Researcher: The target is a DUF4355 domain-containing protein from Lactobacillales: MNRKFLEDLGLEKTAVDSIMAEYGKSINTYKDQEAELEALKEQNKVLEQASQDASNKYTQLESSLQEKQASIDDLTKQLDGANLQNLRVQAALDNGLPYTFADRLKGSDEESLKADAKSFAELYNNKPNPEPPMKSTEPNNGSVNPYAQMADNLINSIAD

The starting design is a 93-residue minibinder: SQKDALRVAIRQYADDLEADPNDPQTNIRANRSILAILKGIIRESKDPEKLADARKQTRFAKEDLAIAQAGIVTQELIMSAFFLFFELIRILN

Modelled complex:
Amino acid sequence: MNRKFLEDLGLEKTAVDSIMAEYGKSINTYKDQEAELEALKEQNKVLEQASQDASNKYTQLESSLQEKQASIDDLTKQLDGANLQNLRVQAALDNGLPYTFADRLKGSDEESLKADAKSFAELYNNKPNPEPPMKSTEPNNGSVNPYAQMADNLINSIAD
Amino acid sequence: SQKDALRVAIRQYADDLEADPNDPQTNIRANRSILAILKGIIRESKDPEKLADARKQTRFAKEDLAIAQAGIVTQELIMSAFFLFFELIRILN
């Protein structure tokens, strides 16, 4: 609507002025409502972006937490294995066995590992050499082969 | 029997060590005998614990055999065969 349209209808200047003033008032109301709508649209867009950014960050943190928990679980298993291996080494050495045999010991705790090491050490380190009689009828007191003694001790331990 | 084979293998090992403690053939023969006994145990046993143990000792005997086949003789290798014999006794008993 323009002033010329109203003038072409034959209206007086004061009537045209009053109609244009009321029309302007209504238009300003609609303009204010449009501005509010656009401000709300912009605010909604900003909030949607912030919500998406927060969601992405949460997902990244959740994934990082899961990875760290998996790493802790793996390191705990490695630590438990290392502690058990140290107990195996201690059990072997305490019984006079070479440390390289520690991996061969059976057991899941210190007591069972020590018992296993002791069982082998009793067979391995048993040293009653068979002594010839002290009566000397013949001078040949042949030396005992230490490997032959170990073999005899093992063979004698085989159950019938 | 597996026990009789084990008795023979242990005696042969000690006799071979007395004759020449530096001969890598001694540990080759010993570990082949050990592996043959373990193979028999794995074929015949129905006890899951004995089977798992026999498979574990098989890995160790194969490693020792490879070392002996490379011509290496050490006190550790000699004692390892005695430890394998001890483990076989525990499995068979």

Where do they meet?

Modeller: Binder helix 1 lies along the target's C-terminal stretch, including Tyr147, Leu154, Ile155 and Ile158. Helix 4 shares that stretch and covers target Phe101, Phe120, Leu123 and Tyr124, while helix 3 faces target Asp103, Arg104 and Lys106. All structures and outcomes here are predicted rather than measured, so real binding may differ.

Researcher: Binder Phe86 rests against target Ser119, Phe120, Leu123 and Leu154. What does p.Phe86Leu do?

Modeller: Predicted binding is essentially unchanged, and only improvements are carried forward. Leucine still reaches target Phe120 and Leu154, which may be enough to stand in for the ring.

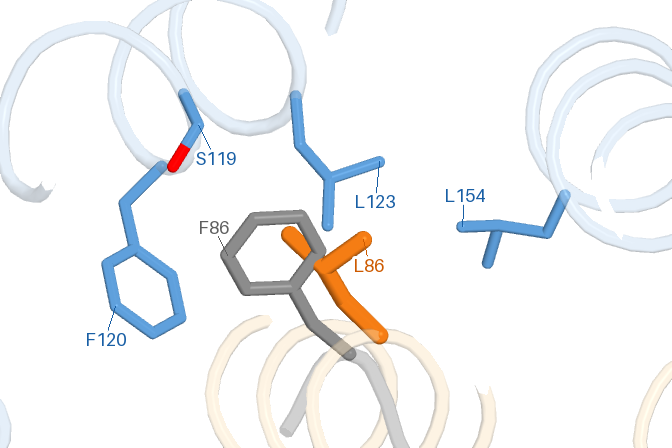
Binder p.Phe86Leu, with the old side chain gray, the new one orange, and target Ser119, Phe120, Leu123 and Leu154 blue. Throughout, dashed lines are the polar contacts of just the one model drawn; a bond that most other predictions lack is treated as absent in the text.

Researcher: And p.Gln2Leu with p.Phe83Ile? Binder Gln2 has no stable target contact, while Phe83 meets target Phe101 and Phe120.

Modeller: The variant scores about level with the start. Leu2 stays off the target and Ile83 touches both rings, so an aliphatic side chain seems adequate there.

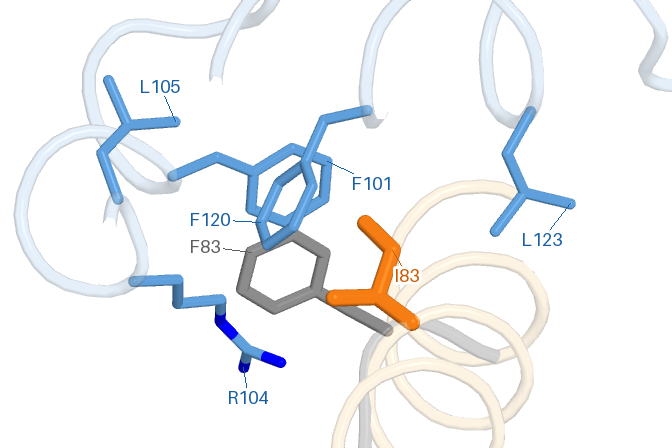
Binder p.Phe83Ile among target Phe101, Arg104, Leu105, Phe120 and Leu123.

Researcher: Binder Arg11 leans on target Ile155, and binder Glu76 grazes target Thr100 and Phe101. What about p.Arg11Met with p.Glu76Leu?

Modeller: Predicted binding is greatly reduced. The binder cannot be placed reliably, so there are no new contacts to interpret. Both replacements remove a charge, and either could be responsible.

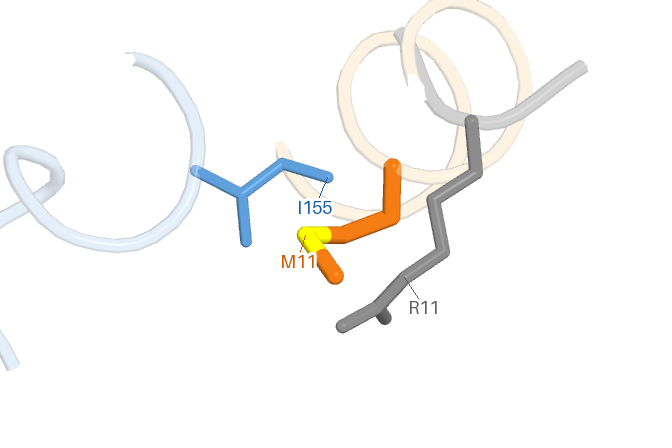
Binder p.Arg11Met, overlaid on the earlier design's pose, beside target Ile155.

Researcher: Binder Leu17 touches target Tyr147, and binder Gln75 hydrogen-bonds to it. How do p.Leu17His and p.Gln75Ser fare together?

Modeller: By the model, this variant is far less likely to bind, and its placement is uncertain. A more polar histidine and a shorter serine may both accommodate that tyrosine poorly, but their effects cannot be separated.

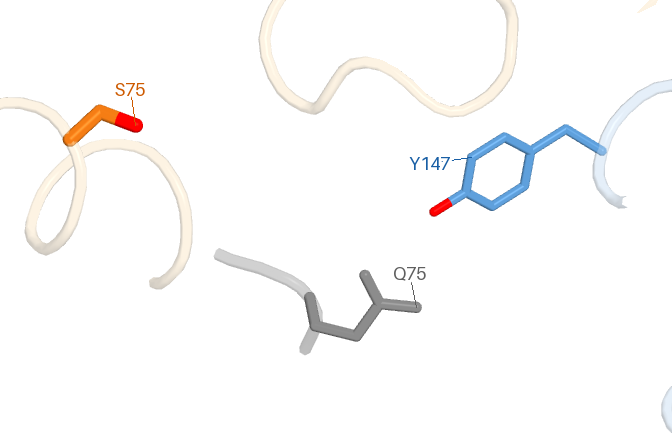
Binder p.Gln75Ser, superimposed on the earlier design's pose, near target Tyr147.

Researcher: What about p.Glu76Ile alone, where the binder's glutamate only brushes target Thr100 and Phe101?

Modeller: It is expected to reduce affinity sharply, and no dependable complex emerges. Such light contacts do not explain the loss. The position may favor a long polar side chain, which would also cast suspicion on the earlier leucine there.

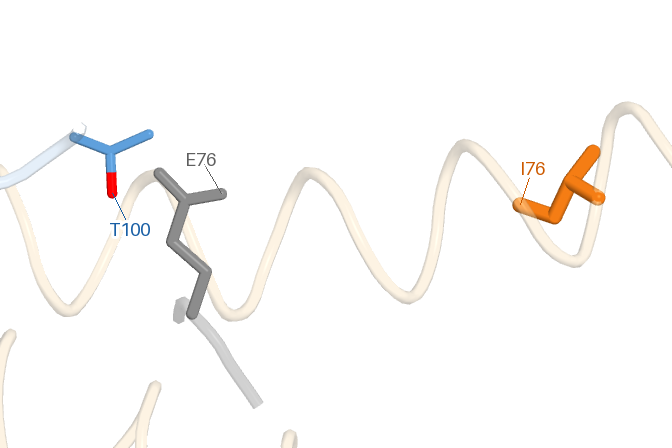
Binder p.Glu76Ile, laid over the earlier design's pose, with target Thr100.

Researcher: Take p.Phe82Met with p.Phe86Ile. Binder Phe82 contacts target Tyr147, Met150 and Leu154, and binder Phe86 covers the patch around target Phe120.

Modeller: Predicted binding hardly moves. Met82 meets target Tyr124 and Met150, while Ile86 meets target Phe120, Leu123, Tyr124 and Leu154. The hydrophobic packing apparently rearranges without a net gain.

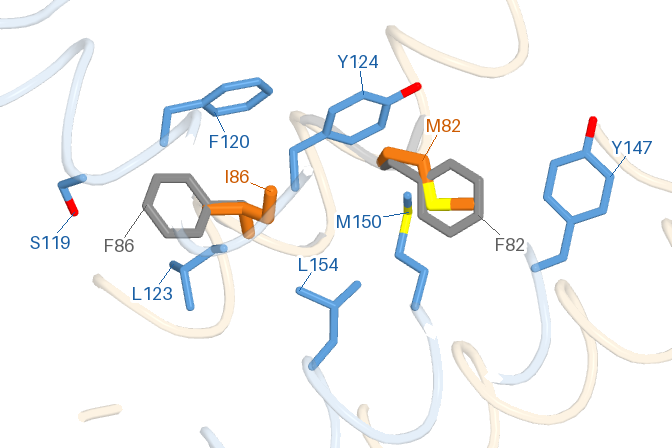
Binder p.Phe82Met and p.Phe86Ile with target Ser119, Phe120, Leu123, Tyr124, Tyr147, Met150 and Leu154.

Researcher: Binder Ile89 sits against target Leu154 and Ile158. Does p.Ile89Leu matter?

Modeller: It gives a comparable predicted binder, so the start stays. Leucine keeps target Ile158 and exchanges Leu154 for Ser157, seemingly an even trade.

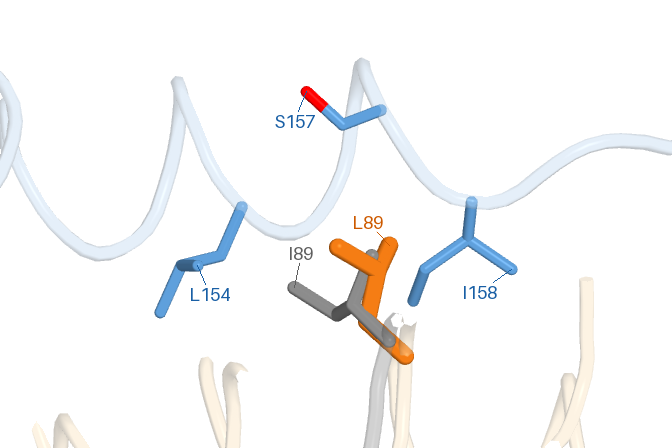
Binder p.Ile89Leu beside target Leu154, Ser157 and Ile158.

Researcher: And p.Phe86Tyr, adding a hydroxyl to the ring that meets target Ser119, Phe120, Leu123 and Leu154?

Modeller: Predicted binding is improved, making this the best design so far. Tyr86 contacts target Phe120, Leu123 and Leu154. Binder Met79 and Phe82 now reach target Phe120 too, and Met79 trades target Met150 for Pro98. Since leucine and isoleucine bring no gain at position 86, the hydroxyl may help by suiting the patch's polar edge, though it shows no steady hydrogen bond here.

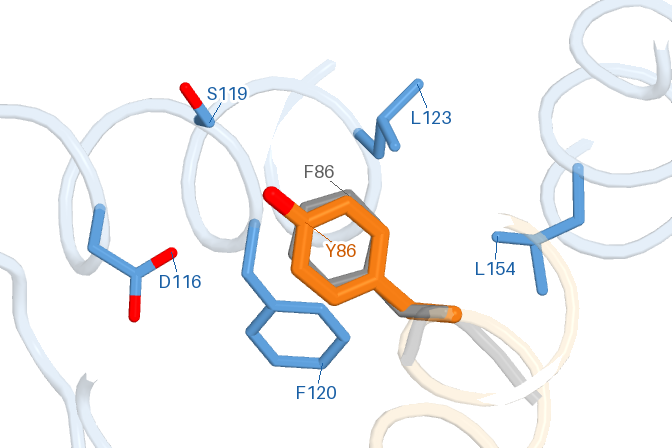
Binder p.Phe86Tyr with target Asp116, Ser119, Phe120, Leu123 and Leu154.

Researcher: On that design, what does p.Glu87Pro do? Binder Glu87 forms a salt bridge with target Lys106 but lies near the like charge of target Asp116.

Modeller: It scores far below the best design so far. Pro87 touches target Phe120, but the salt bridge goes, as does the one from binder Asp53 to target Lys106. Proline lacks a backbone amide hydrogen and probably distorts helix 4.

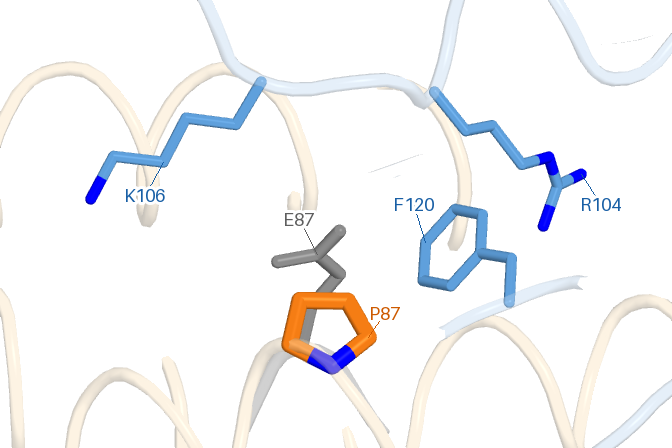
Binder p.Glu87Pro near target Arg104, Lys106 and Phe120.

Researcher: Binder Ala14 now rests on target Tyr147. What follows from p.Ala14Gly?

Modeller: Expected affinity is about the same. Glycine only skims target Tyr147 and Ala151, suggesting that the alanine methyl contributes little.

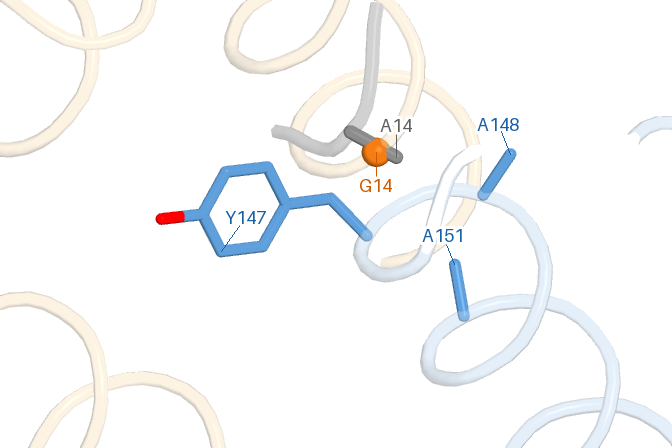
Binder p.Ala14Gly facing target Tyr147, Ala148 and Ala151.

Researcher: Suppose p.Ala14Gly, at that same tyrosine contact, comes with p.Pro48Glu, where the binder has no lasting target contact.

Modeller: Predicted binding is again much the same. Gly14 makes only glancing contacts and Glu48 no steady ones. Binder Tyr86 gains a hydrogen bond to target Asp116, and binder Phe82 and Phe83 add packing, so extra contacts need not mean a better design.

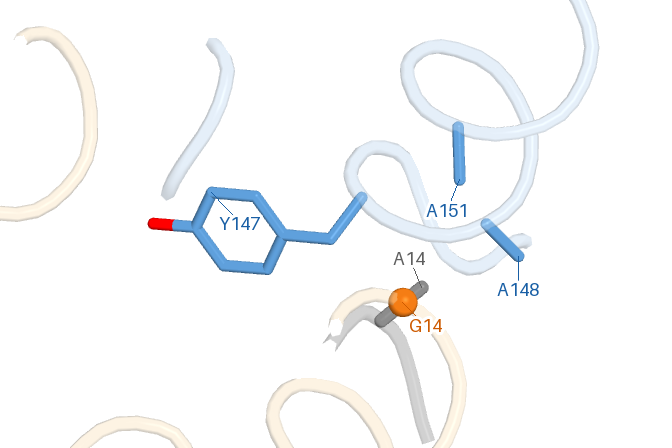
Binder p.Ala14Gly in the paired variant, with target Tyr147, Ala148 and Ala151.

Researcher: What of p.Arg29Lys? Binder Arg29, in helix 2, has no regular partner on the target.

Modeller: It scores on a par with the best design so far. Lysine finds no partner either and keeps the charge, which probably explains the tie.

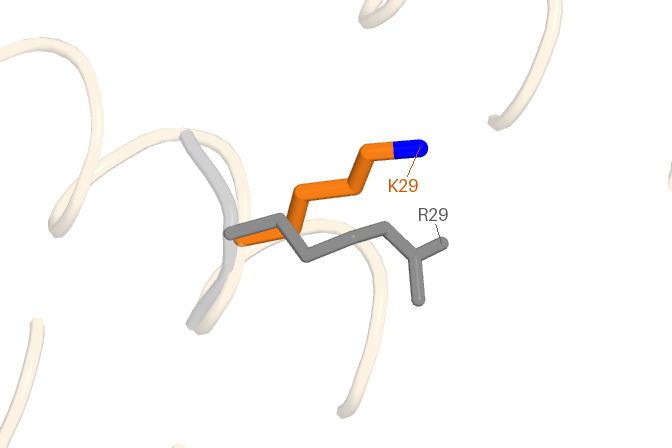
Binder p.Arg29Lys, with no target residue near enough to draw.

Researcher: And p.Ala14Gly with p.Glu63Lys? The alanine touches target Tyr147, while the glutamate, in helix 3, has no stable target contact.

Modeller: There is no clear change in predicted binding. Gly14 brushes the target, and binder Phe83 gains target Leu105. Lys63 remains unengaged, which may be why the charge reversal is tolerated. None of the glycine variants is kept.

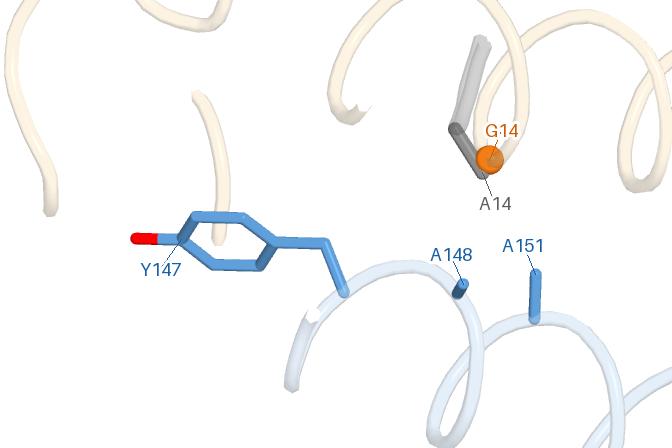
Binder p.Ala14Gly in this combination, beside target Tyr147, Ala148 and Ala151.

Researcher: Binder Tyr13, in helix 1, also lacks a steady target contact. How does p.Tyr13Phe fare?

Modeller: It is a poorer predicted binder. Phe13 stays off the target, while binder Phe82 exchanges target Tyr124 for Ala151. The contacts offer no clear explanation; perhaps the hydroxyl supports the binder's own fold.

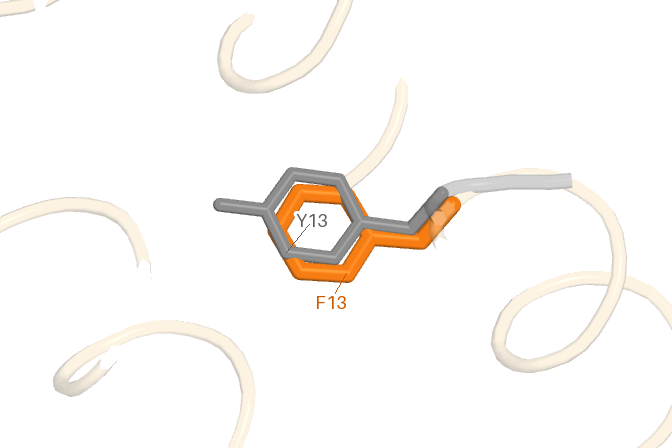
Binder p.Tyr13Phe, with no target residue close enough to show.

Researcher: Consider p.Ala14Ile with p.Phe83Leu. Binder Ala14 meets target Tyr147, and binder Phe83 meets target Phe101, Arg104 and Phe120.

Modeller: The pair is expected to reduce affinity greatly. Leu83 keeps those partners and Ile14 adds target Ala148 and Ala151, but binder Arg7 loses target Ile155 and binder Ile10 loses target Leu154. Bulk at position 14 may displace helix 1, consistent with glycine being tolerated, although neither replacement is isolated.

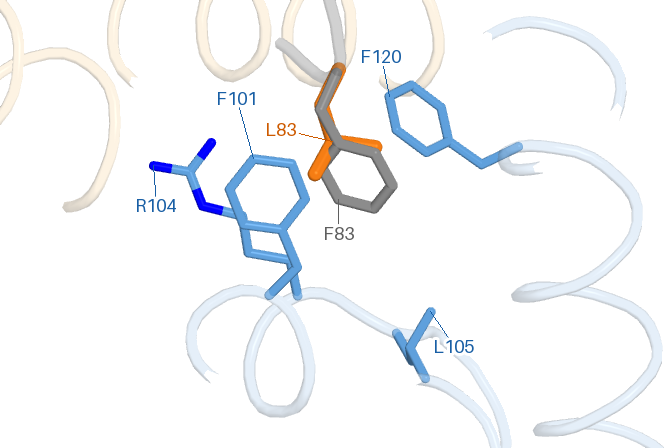
Binder p.Phe83Leu among target Phe101, Arg104, Leu105 and Phe120.

Researcher: Binder Glu76 now lies against target Pro98 and hydrogen-bonds to target Thr100, while binder Ile78 touches target Tyr147. What about p.Glu76Asp with p.Ile78Val?

Modeller: Predicted binding is reduced. Val78 retains the tyrosine contact, but Asp76 loses the hydrogen bond and merely grazes target Pro98 and Phe101. Glutamate's reach may matter as well as its polarity, though the valine could contribute.

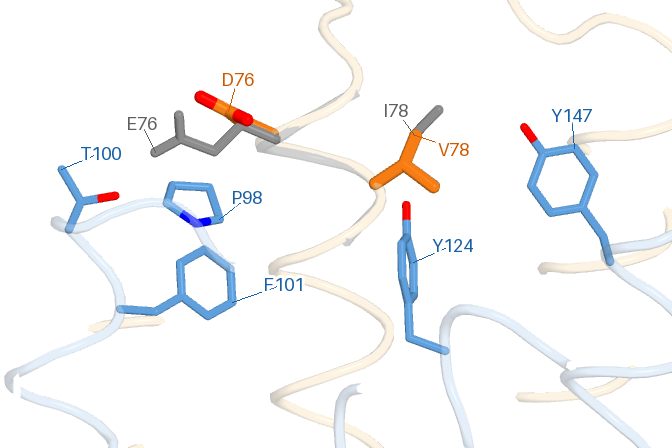
Binder p.Glu76Asp and p.Ile78Val with target Pro98, Thr100, Phe101, Tyr124 and Tyr147.

Researcher: In binder helix 3, Gln57 has no persistent target contact and Phe60 lies against target Arg104. What do p.Gln57Ser and p.Phe60Tyr do?

Modeller: Together they are expected to enhance affinity, and this becomes the best design so far. Ser57 stays off the target and Tyr60 keeps the arginine contact. Binder Tyr86 leaves target Leu154 and hydrogen-bonds to the side chain and backbone of target Asp116. Target Lys106 pairs with binder Glu49 in place of binder Glu87, which no longer crowds target Asp116. Better polar pairing may explain the gain, but neither replacement can take sole credit.

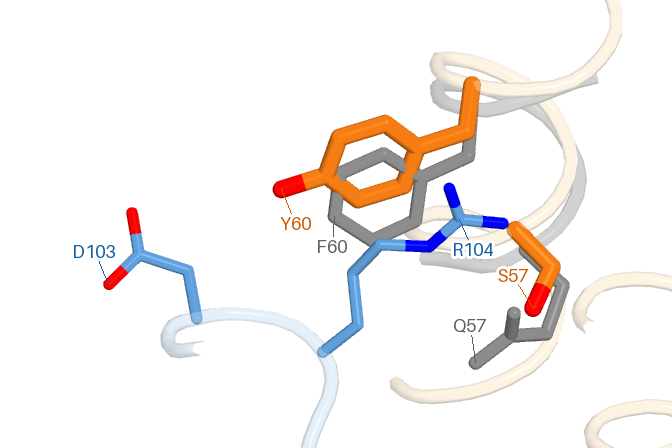
Binder p.Gln57Ser and p.Phe60Tyr near target Asp103 and Arg104.

Researcher: From there, what about p.Leu17Met with p.Asp53Trp? Binder Leu17 touches target Tyr147, and binder Asp53 forms a salt bridge with target Lys106.

Modeller: Predicted binding is roughly unchanged, so neither is kept. Met17 holds the tyrosine contact, and Trp53 lies against target Arg104 and Lys106. That packing may offset the lost salt bridges from binder Asp53 and Glu49.

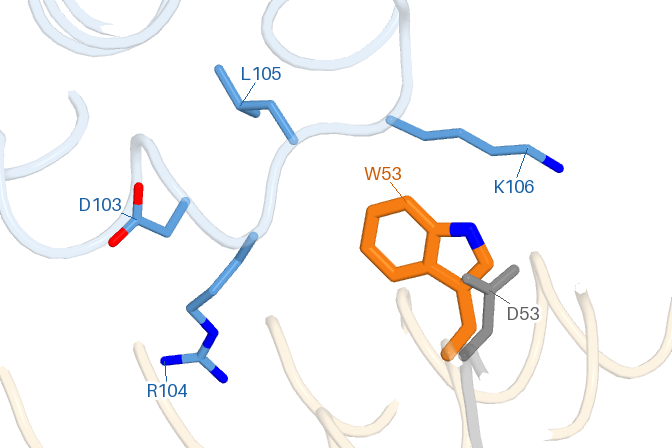
Binder p.Asp53Trp beside target Asp103, Arg104, Leu105 and Lys106.

Researcher: Which design is best overall?

Modeller: The one carrying p.Gln57Ser, p.Phe60Tyr and p.Phe86Tyr, a far better predicted binder than the start, with a confidently modelled interface: SQKDALRVAIRQYADDLEADPNDPQTNIRANRSILAILKGIIRESKDPEKLADARKSTRYAKEDLAIAQAGIVTQELIMSAFFLFYELIRILN

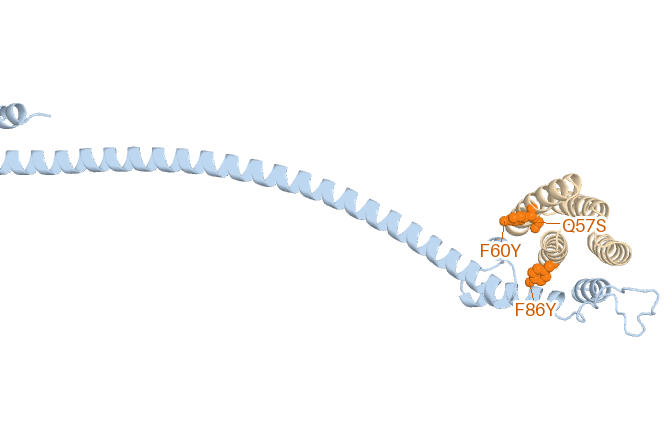
The final complex, with the target pale blue, the binder pale orange and the side chains that differ from the start as orange spheres.

Researcher: What does this target want from a binder?

Modeller: The predictions favor a hydrophobic center with a polar rim. Binder Met79, Phe82, Phe83 and Tyr86 surround target Phe120, while binder Leu6, Ile10, Leu17 and Ile89 follow the target's C-terminal stretch. Several of these positions accept other hydrophobic side chains, but 86 does best with tyrosine, which can both pack and hydrogen-bond to target Asp116 and Ser119.

At the rim, the favored design has Glu76 reaching target Thr100, acidic side chains at 49 and 53 facing target Lys106, and Tyr60, introduced with Ser57, against target Arg104. The predictions argue against isoleucine at binder position 76, proline at 87 and removing the hydroxyl of Tyr13. Less certainly, since the evidence comes from paired replacements, they favor keeping position 14 small, avoiding leucine or aspartate at 76, and not combining histidine at 17 with serine at 75.